# Interface mutations in a nanobody modeled against a bacterial methyltransferase small domain protein

The target was a bacterial methyltransferase small domain protein.

Target sequence: MTEQFAVWTENDAEQSARWGSTSNAPVPKRIVVADDTMKADDAYRLACEGTALLWRGDFQNARQLSKAVASRIDRKPRRASEDPAKAFHLHRQTQGRRAQILGMLLIPLDADLSIPLRRAPDAQVALTEAFGITGEPSVRSLRDILGAIGAHEWHRKGVFIEALDARVHPAFGVFSPVRGEYVDLVASAPLPSTESAFDIGTGTGVLAAVLAQRGVKAVTATDQDPGHCNALVATSRGLATAIR

Starting nanobody, numbered sequentially along the chain like the target: EVQLVESGGGLVQPGGSLTLSCAASGFTVSDYLNAWYRQAPGKKRELVAGIKKDGSTLYMDSVKGRFTISRDNAKNSVYLQMNSLRAEDTAVYYCATLLPASGRGLGFGGRYLLWGQGTLVTVSS

Structure prediction before any mutation:
Amino acid sequence: MTEQFAVWTENDAEQSARWGSTSNAPVPKRIVVADDTMKADDAYRLACEGTALLWRGDFQNARQLSKAVASRIDRKPRRASEDPAKAFHLHRQTQGRRAQILGMLLIPLDADLSIPLRRAPDAQVALTEAFGITGEPSVRSLRDILGAIGAHEWHRKGVFIEALDARVHPAFGVFSPVRGEYVDLVASAPLPSTESAFDIGTGTGVLAAVLAQRGVKAVTATDQDPGHCNALVATSRGLATAIR
Amino acid sequence: EVQLVESGGGLVQPGGSLTLSCAASGFTVSDYLNAWYRQAPGKKRELVAGIKKDGSTLYMDSVKGRFTISRDNAKNSVYLQMNSLRAEDTAVYYCATLLPASGRGLGFGGRYLLWGQGTLVTVSS
Repeated sequence: MTEQFAVWTENDAEQSARWGSTSNAPVPKRIVVADDTMKADDAYRLACEGTALLWRGDFQNARQLSKAVASRIDRKPRRASEDPAKAFHLHRQTQGRRAQILGMLLIPLDADLSIPLRRAPDAQVALTEAFGITGEPSVRSLRDILGAIGAHEWHRKGVFIEALDARVHPAFGVFSPVRGEYVDLVASAPLPSTESAFDIGTGTGVLAAVLAQRGVKAVTATDQDPGHCNALVATSRGLATAIR
Repeated sequence: EVQLVESGGGLVQPGGSLTLSCAASGFTVSDYLNAWYRQAPGKKRELVAGIKKDGSTLYMDSVKGRFTISRDNAKNSVYLQMNSLRAEDTAVYYCATLLPASGRGLGFGGRYLLWGQGTLVTVSS
């Protein structure tokens, strides 16, 4: 309902574009332009301070920068607690902070939701499905864009299960492999079939491994970080599938 | 003044064919990305097909093999050939062109869509 606009200075002129966020994150109050010369240490410091980076460089380099920032977040020591309730609270705070920091890398979108950056994917169909079309230029986090591209690939390719195609599509699309509670759900949720499954957006294959442990014969996993999905197939029965 | 005017919509039976036309004025259509969008009642407007400046095309999955976008530079027009029409193709179809921002200030690092008024396609027996 409330429309928000990202505002920044570029070439000595005030610029603006519609702000979009899948998680309803507030528009960053400070935005600076960045390109391929941005160092990961500087990006990490700026993002931790709440300064967003509007990317003008190569799209694949933005993905690499996001990975480098994530690595810096993950290298910080975490405090441990013997109290299970306190440990759970600290975990949620850490994941929320991680998402906030990684959400500071912003990608410009033309009004047709094309990405006007070198080596950007042709994602207009995927982004139109995920975000809807307004006819105006906009700014979104790289995380939103990669999530939308990954969701579209999962929907289009589907989980290869002979008996129940349509039902598996909706169920699989609601799981995120990067959160521990989703791993627990996958470990215990009813399985419509053990012939095959599709794991969207995991770079480590954790959910694929859980499914294989539950007896799924073929699991196809996709990597959400590159524009090319690297499928990791885990199976107890020797059936393998690669998906891009 | 820049403008897009669609024509060719109408009532057609399932399995039928229809050609939509989009005449551009005030700019050269081949200099920009052109696209067809559609909007069914109660649904979001969705991208159907696009043609880039270099002539390469893209399609939504449900229309691949049935619809063809093309451009006639001599007539400054964009077309959508729709074959094997289904009830699900019923929608208002909009021609759109991605144009650079004309002014200075807000949103001016990005490009905007110029829309036509739309033409109704009804697929019904």

All complexes described here were modeled, and every binding outcome is a prediction rather than a measurement.

## The CDR2 salt bridge

The first trial mutated the binder's Lys52 to Thr, replacing a residue that formed a salt bridge with target Asp122. The variant's affinity was estimated to be lower than that of the starting design, which remained the baseline. No reliable binding pose emerged. Threonine is short and neutral, so it presumably could not replace the lysine's attraction to the carboxylate.

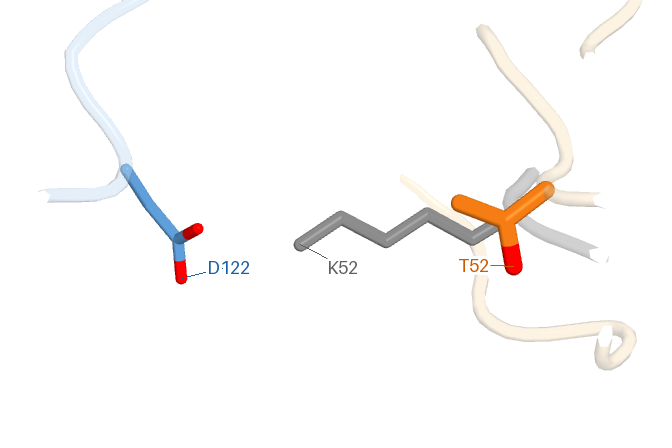
Lys52 to Thr beside target Asp122, with the old side chain gray, the new one orange and target residues blue. Each close-up shows one of several predicted models, with close polar atoms joined by dashes; the text follows the consensus of the predictions, so the two can differ.

## The end of CDR3

The second trial changed the binder's Tyr112 to Gly, removing a ring that grazed target Ala111, Gly135 and Pro137. The mutation was predicted to be affinity-lowering and was dropped. Glycine stayed near Ala111 and Gly135 but no longer reached Pro137, suggesting that even light contact with the proline mattered.

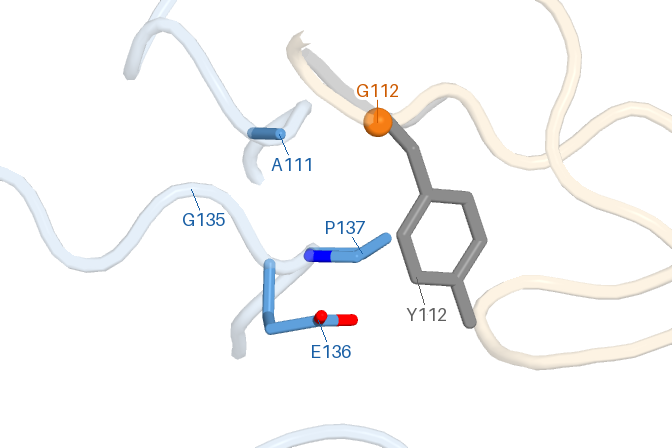
Tyr112 to Gly near target Ala111, Gly135, Glu136 and Pro137.

Next, the binder's Leu113, which packed against target Ala111, Asp112, Ile133 and Gly135, was mutated to Lys. The predicted effect was much weaker binding, and the baseline stood. The variant could not be placed with confidence. Despite the nearby aspartate, this largely nonpolar patch probably offered little compensation for burying a charge.

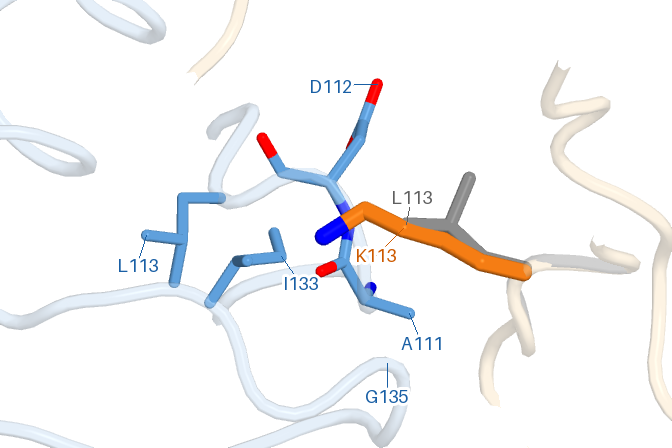
Binder Leu113 to Lys, laid onto the earlier pose, with target Ala111, Asp112, Leu113, Ile133 and Gly135.

The fourth trial combined Tyr112 to Ile with Leu113 to Gln, altering both the binder's light contact with target Pro137 and its packing around target Ile133. Following these mutations, predicted binding was greatly reduced, and neither was kept. No dependable pose was found. A polar amide may have suited the leucine's site poorly, although the two effects could not be separated.

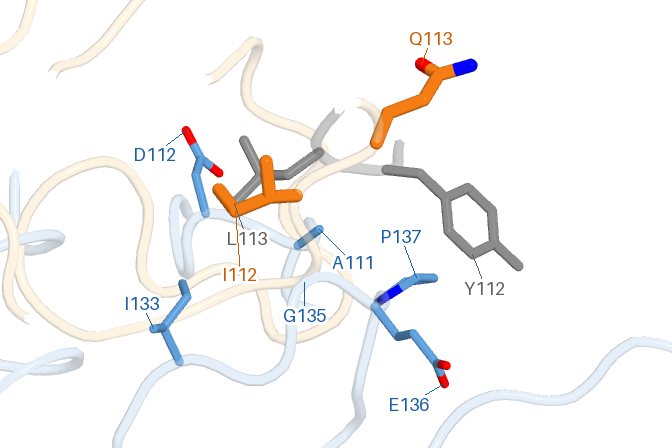
Leu113 to Gln and Tyr112 to Ile, laid onto the earlier pose, with target Ala111, Asp112, Ile133, Gly135, Glu136 and Pro137.

The fifth trial mutated the binder's Leu113 to Val, at the same patch between target Ala111 and Ile133. Affinity was estimated to be far below that of the baseline, so leucine stayed. The pose was again uncertain. Valine is nonpolar but shorter and branched nearer the backbone, which suggested that the site required leucine's reach and shape as well as its hydrophobicity.

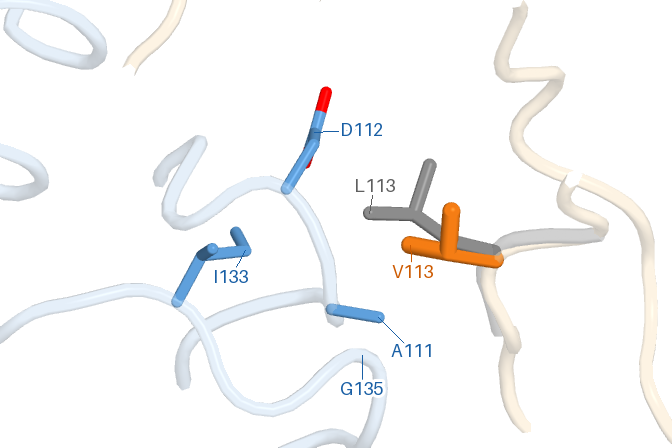
Leu113 to Val, laid onto the earlier pose, with target Ala111, Asp112, Ile133 and Gly135.

## Contacts across the loops

The sixth trial paired Leu33 to Tyr in CDR1 with Tyr112 to Pro. The leucine had brushed target Asp112 and Gln124, and the tyrosine had lain lightly against target Ala111, Gly135 and Pro137. The pair was predicted to be strongly affinity-lowering and was discarded. Without a reliable pose, crowding at position 33 and a distorted CDR3 backbone were both plausible causes.

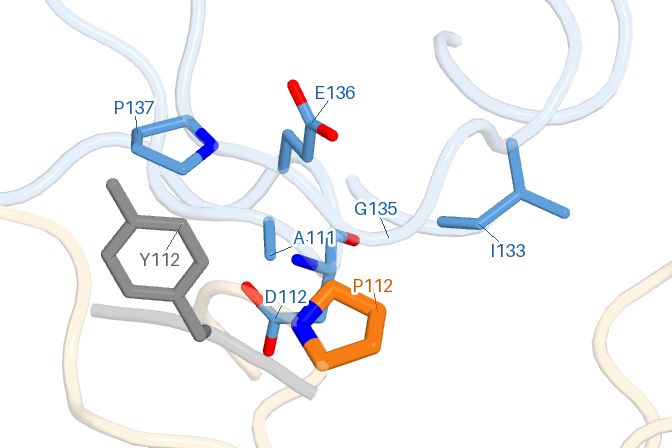
Tyr112 to Pro, laid onto the earlier pose, with target Ala111, Asp112, Ile133, Gly135, Glu136 and Pro137.

The seventh trial combined Leu106 to Pro with Tyr112 to Gly, at CDR3 positions that grazed target Ser16 and the target's Pro137 patch, respectively. The expected effect was much weaker binding, and the baseline was retained. The variant had no well-defined pose. Since Gly112 alone had cost less, the proline probably added to the loss, perhaps by restricting the loop.

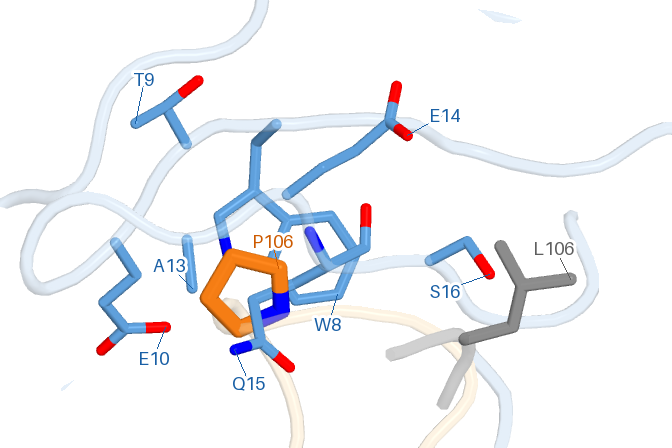
Leu106 to Pro, laid onto the earlier pose, near target Trp8, Glu10, Gln15 and Ser16.

The eighth trial changed the binder's Lys52 to Arg and Gly110 to Pro. The lysine had paired with target Asp122, while the glycine had just reached target Asp110 and Pro137. Predicted binding was essentially unaltered, and the pair was not adopted. The nanobody took a different pose, in which Arg52 hydrogen-bonded to the backbone of target Thr134 and Pro110 had no persistent contact. The result therefore said little about either residue in the original arrangement.

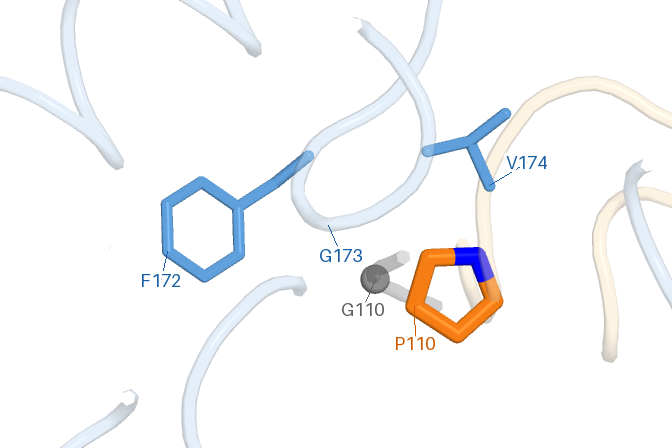
Gly110 to Pro, with the old binder laid onto the new pose, near target Phe172, Gly173 and Val174.

## CDR3 and the edges of the site

The ninth trial mutated the binder's Ala101 to Gly and Phe108 to Lys. The alanine had no steady partner, and the phenylalanine only skimmed target Ser16. The variant's affinity was estimated to be higher, and it became the baseline. Gly101 made no lasting contact, Lys108 lightly met target Glu14, Gln15 and Ser16, and binder Leu98 gained packing against target Ala111. Lysine plausibly suited this polar, partly acidic edge better than an aromatic ring, but neither mutation was tested alone.

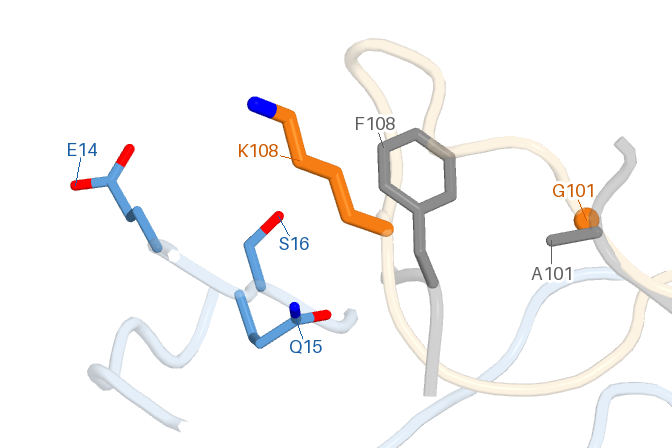
Phe108 to Lys and Ala101 to Gly, with target Glu14, Gln15 and Ser16.

In this baseline, binder Tyr112 packed against target Glu136 and Pro137, and the tenth trial changed it to Leu. The mutation was predicted to be affinity-lowering and was set aside. Leucine kept the packing against Pro137 but not Glu136, suggesting that the broader aromatic ring covered this surface better.

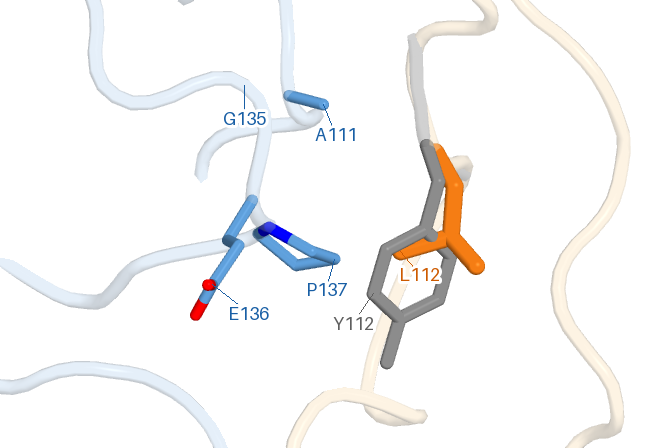
Tyr112 to Leu near target Ala111, Gly135, Glu136 and Pro137.

The binder's Gly109, in slight contact with target Gln15 and Pro137, was then mutated to Ile. Binding was expected to be neither stronger nor weaker, and glycine was retained. The pose changed and Ile109 found no consistent partner, so the added side chain apparently supplied no useful packing.

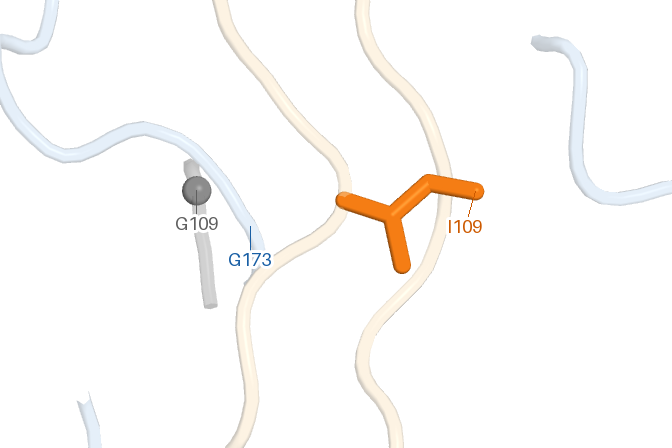
Gly109 to Ile, with the old binder laid onto the new pose, near target Gly173.

## CDR2 and CDR3 side chains

The twelfth trial mutated the binder's Lys52, still paired with target Asp122, to Phe. Following this mutation, predicted binding was sharply reduced, and lysine stayed. No trustworthy pose was obtained. Both neutral replacements had now fared worse than lysine, whereas the arginine-containing variant had held level, consistent with a preference for positive charge here.

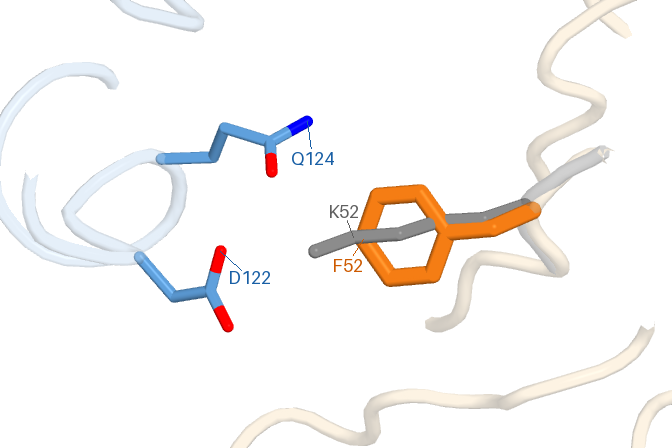
Lys52 to Phe, laid onto the earlier pose, with target Asp122 and Gln124.

The thirteenth trial changed the binder's Leu106, which by then rested against target Phe5, to Gly. Affinity was estimated to exceed that of the baseline, and the mutation was carried forward. Gly106 had no steady contact, but binder Lys108 now packed against target Gln15 and formed backbone hydrogen bonds with Gln15 and target Arg56. A more flexible loop may have let the lysine settle against the target.

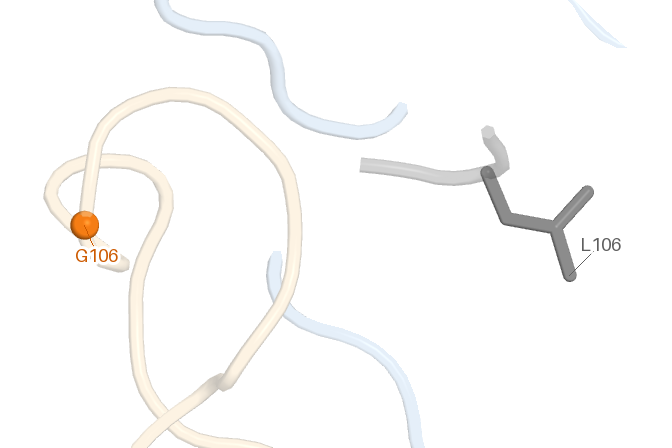
Leu106 to Gly, with the old binder laid onto the new pose and no target residue close enough to draw.

The fourteenth trial repeated Tyr112 to Gly in the new baseline, where the ring packed against target Pro137. The mutation was predicted to be strongly affinity-lowering and was not kept. This time the complex could not be modeled confidently. Besides removing the packing, another glycine may have left the now glycine-rich CDR3 too mobile.

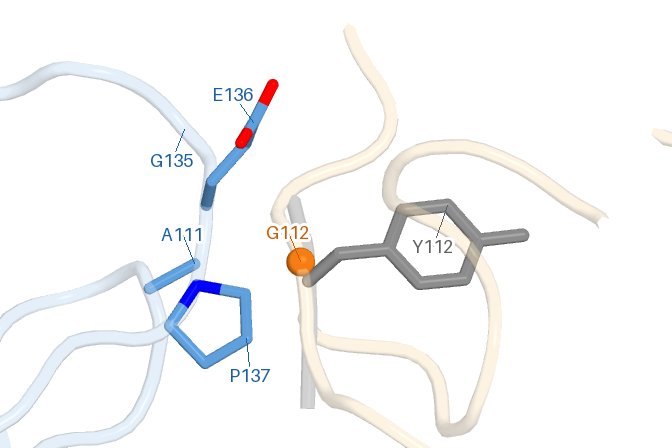
Tyr112 to Gly, laid onto the earlier pose, with target Ala111, Gly135, Glu136 and Pro137.

## Around target Asp112 and Pro137

The binder's Leu33, in marginal contact with target Asp112, was next mutated to Thr. The predicted effect was stronger binding, and this variant became the baseline. Thr33 touched Asp112 just as lightly, so the contacts did not explain the gain, although a small polar residue might sit more comfortably beside a carboxylate.

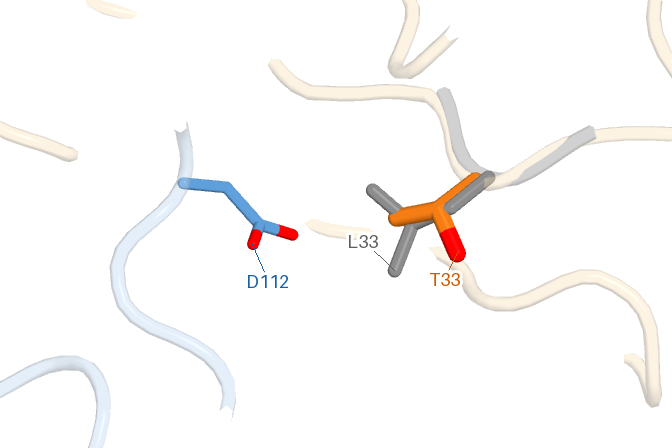
Leu33 to Thr beside target Asp112.

The sixteenth trial changed the binder's Leu98, which packed against target Asp110, Ala111 and Asp112, to Pro. Predicted binding was greatly reduced, and leucine was retained. Pro98 only grazed Asp112. Although binder Leu47 gained packing against target Val125, Lys108 lost its packing against target Gln15, and binder Arg111 lost its backbone hydrogen bond with target Asp110. Proline thus appeared to disturb CDR3 well beyond its own position.

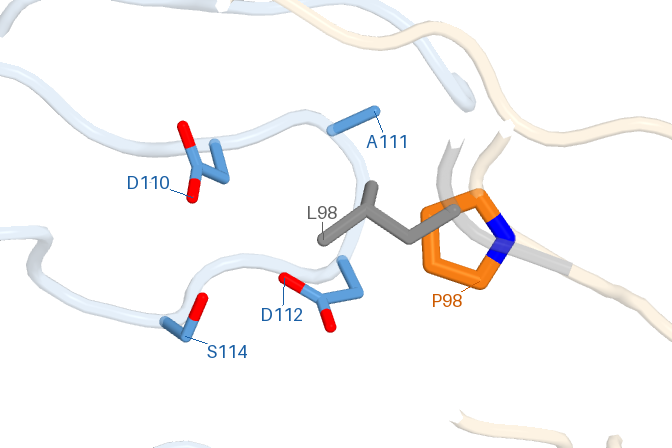
Leu98 to Pro near target Asp110, Ala111, Asp112 and Ser114.

The seventeenth trial combined the binder mutations Tyr59 to Trp and Tyr112 to Asp. Tyr59 had brushed target Val125, and Tyr112 had packed against target Glu136 and Pro137. Affinity was estimated to be lower than that of the baseline, and neither mutation was adopted. Trp59 still only brushed Val125, while the new aspartate made merely glancing contacts. Binder Leu58 and Met60 gained packing against target Gln124 and Val125, respectively, but binder Asp61 approached the like-charged target Glu129. Binder Leu113 lost its packing and backbone hydrogen bond with target Gly135, and binder Trp115 lost its packing against target Ile133. Repulsion between the new aspartate and Glu136 may have shifted the interface, though the tryptophan could also have contributed.

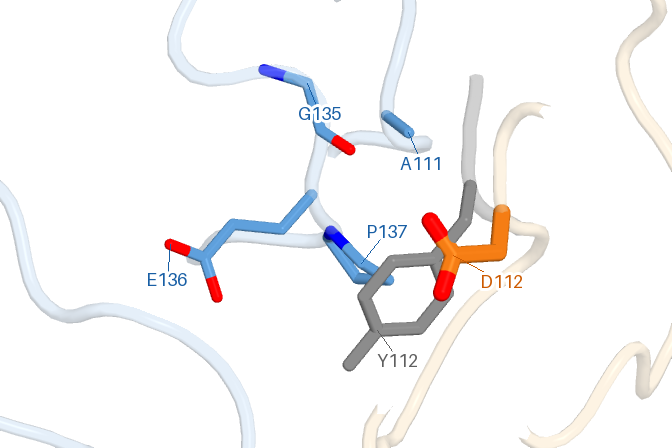
Tyr112 to Asp near target Ala111, Gly135, Glu136 and Pro137.

## The interface as a whole

The best design carried Leu33 to Thr, Ala101 to Gly, Leu106 to Gly and Phe108 to Lys. It was predicted to bind far better than the starting nanobody, and its interface was modeled with confidence.

Final sequence: EVQLVESGGGLVQPGGSLTLSCAASGFTVSDYTNAWYRQAPGKKRELVAGIKKDGSTLYMDSVKGRFTISRDNAKNSVYLQMNSLRAEDTAVYYCATLLPGSGRGGGKGGRYLLWGQGTLVTVSS

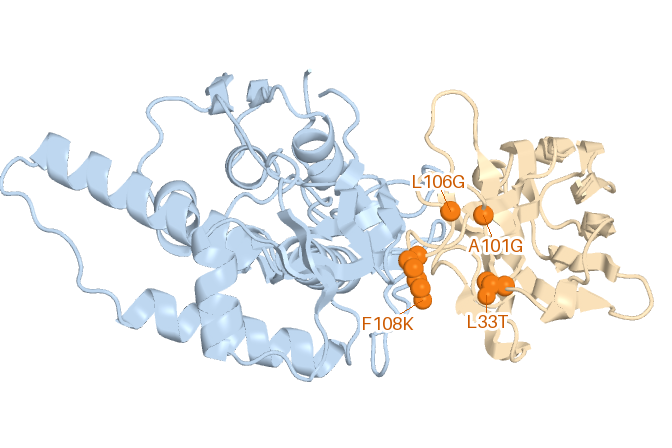
The final complex, with the target pale blue, the binder pale orange and side chains that differ from the start as orange spheres.

The predictions favored a binder anchored by CDR3 across target residues 110 to 112 and 133 to 137. Leucines at binder positions 98 and 113 supplied the central packing, Arg111 formed a salt bridge with target Asp110, and the aromatic Tyr112 covered target Glu136 and Pro137. In the framework, which was not varied, Tyr37 and Trp115 packed against target Ile133, and Asp61 paired with target Arg156.

Around this core, the predictions favored a small polar threonine at binder position 33 and glycine at 106. They also favored lysine at 108, reaching target Glu10, Gln15 and Arg56, although it was only ever tested together with Gly101. A positive residue at 52 appeared worth keeping, even though its salt bridge was not among the final contacts. The changes to avoid were a charged or shorter side chain at 113, loss of the ring at 112, proline at 98 and probably at 106, and a neutral residue at 52.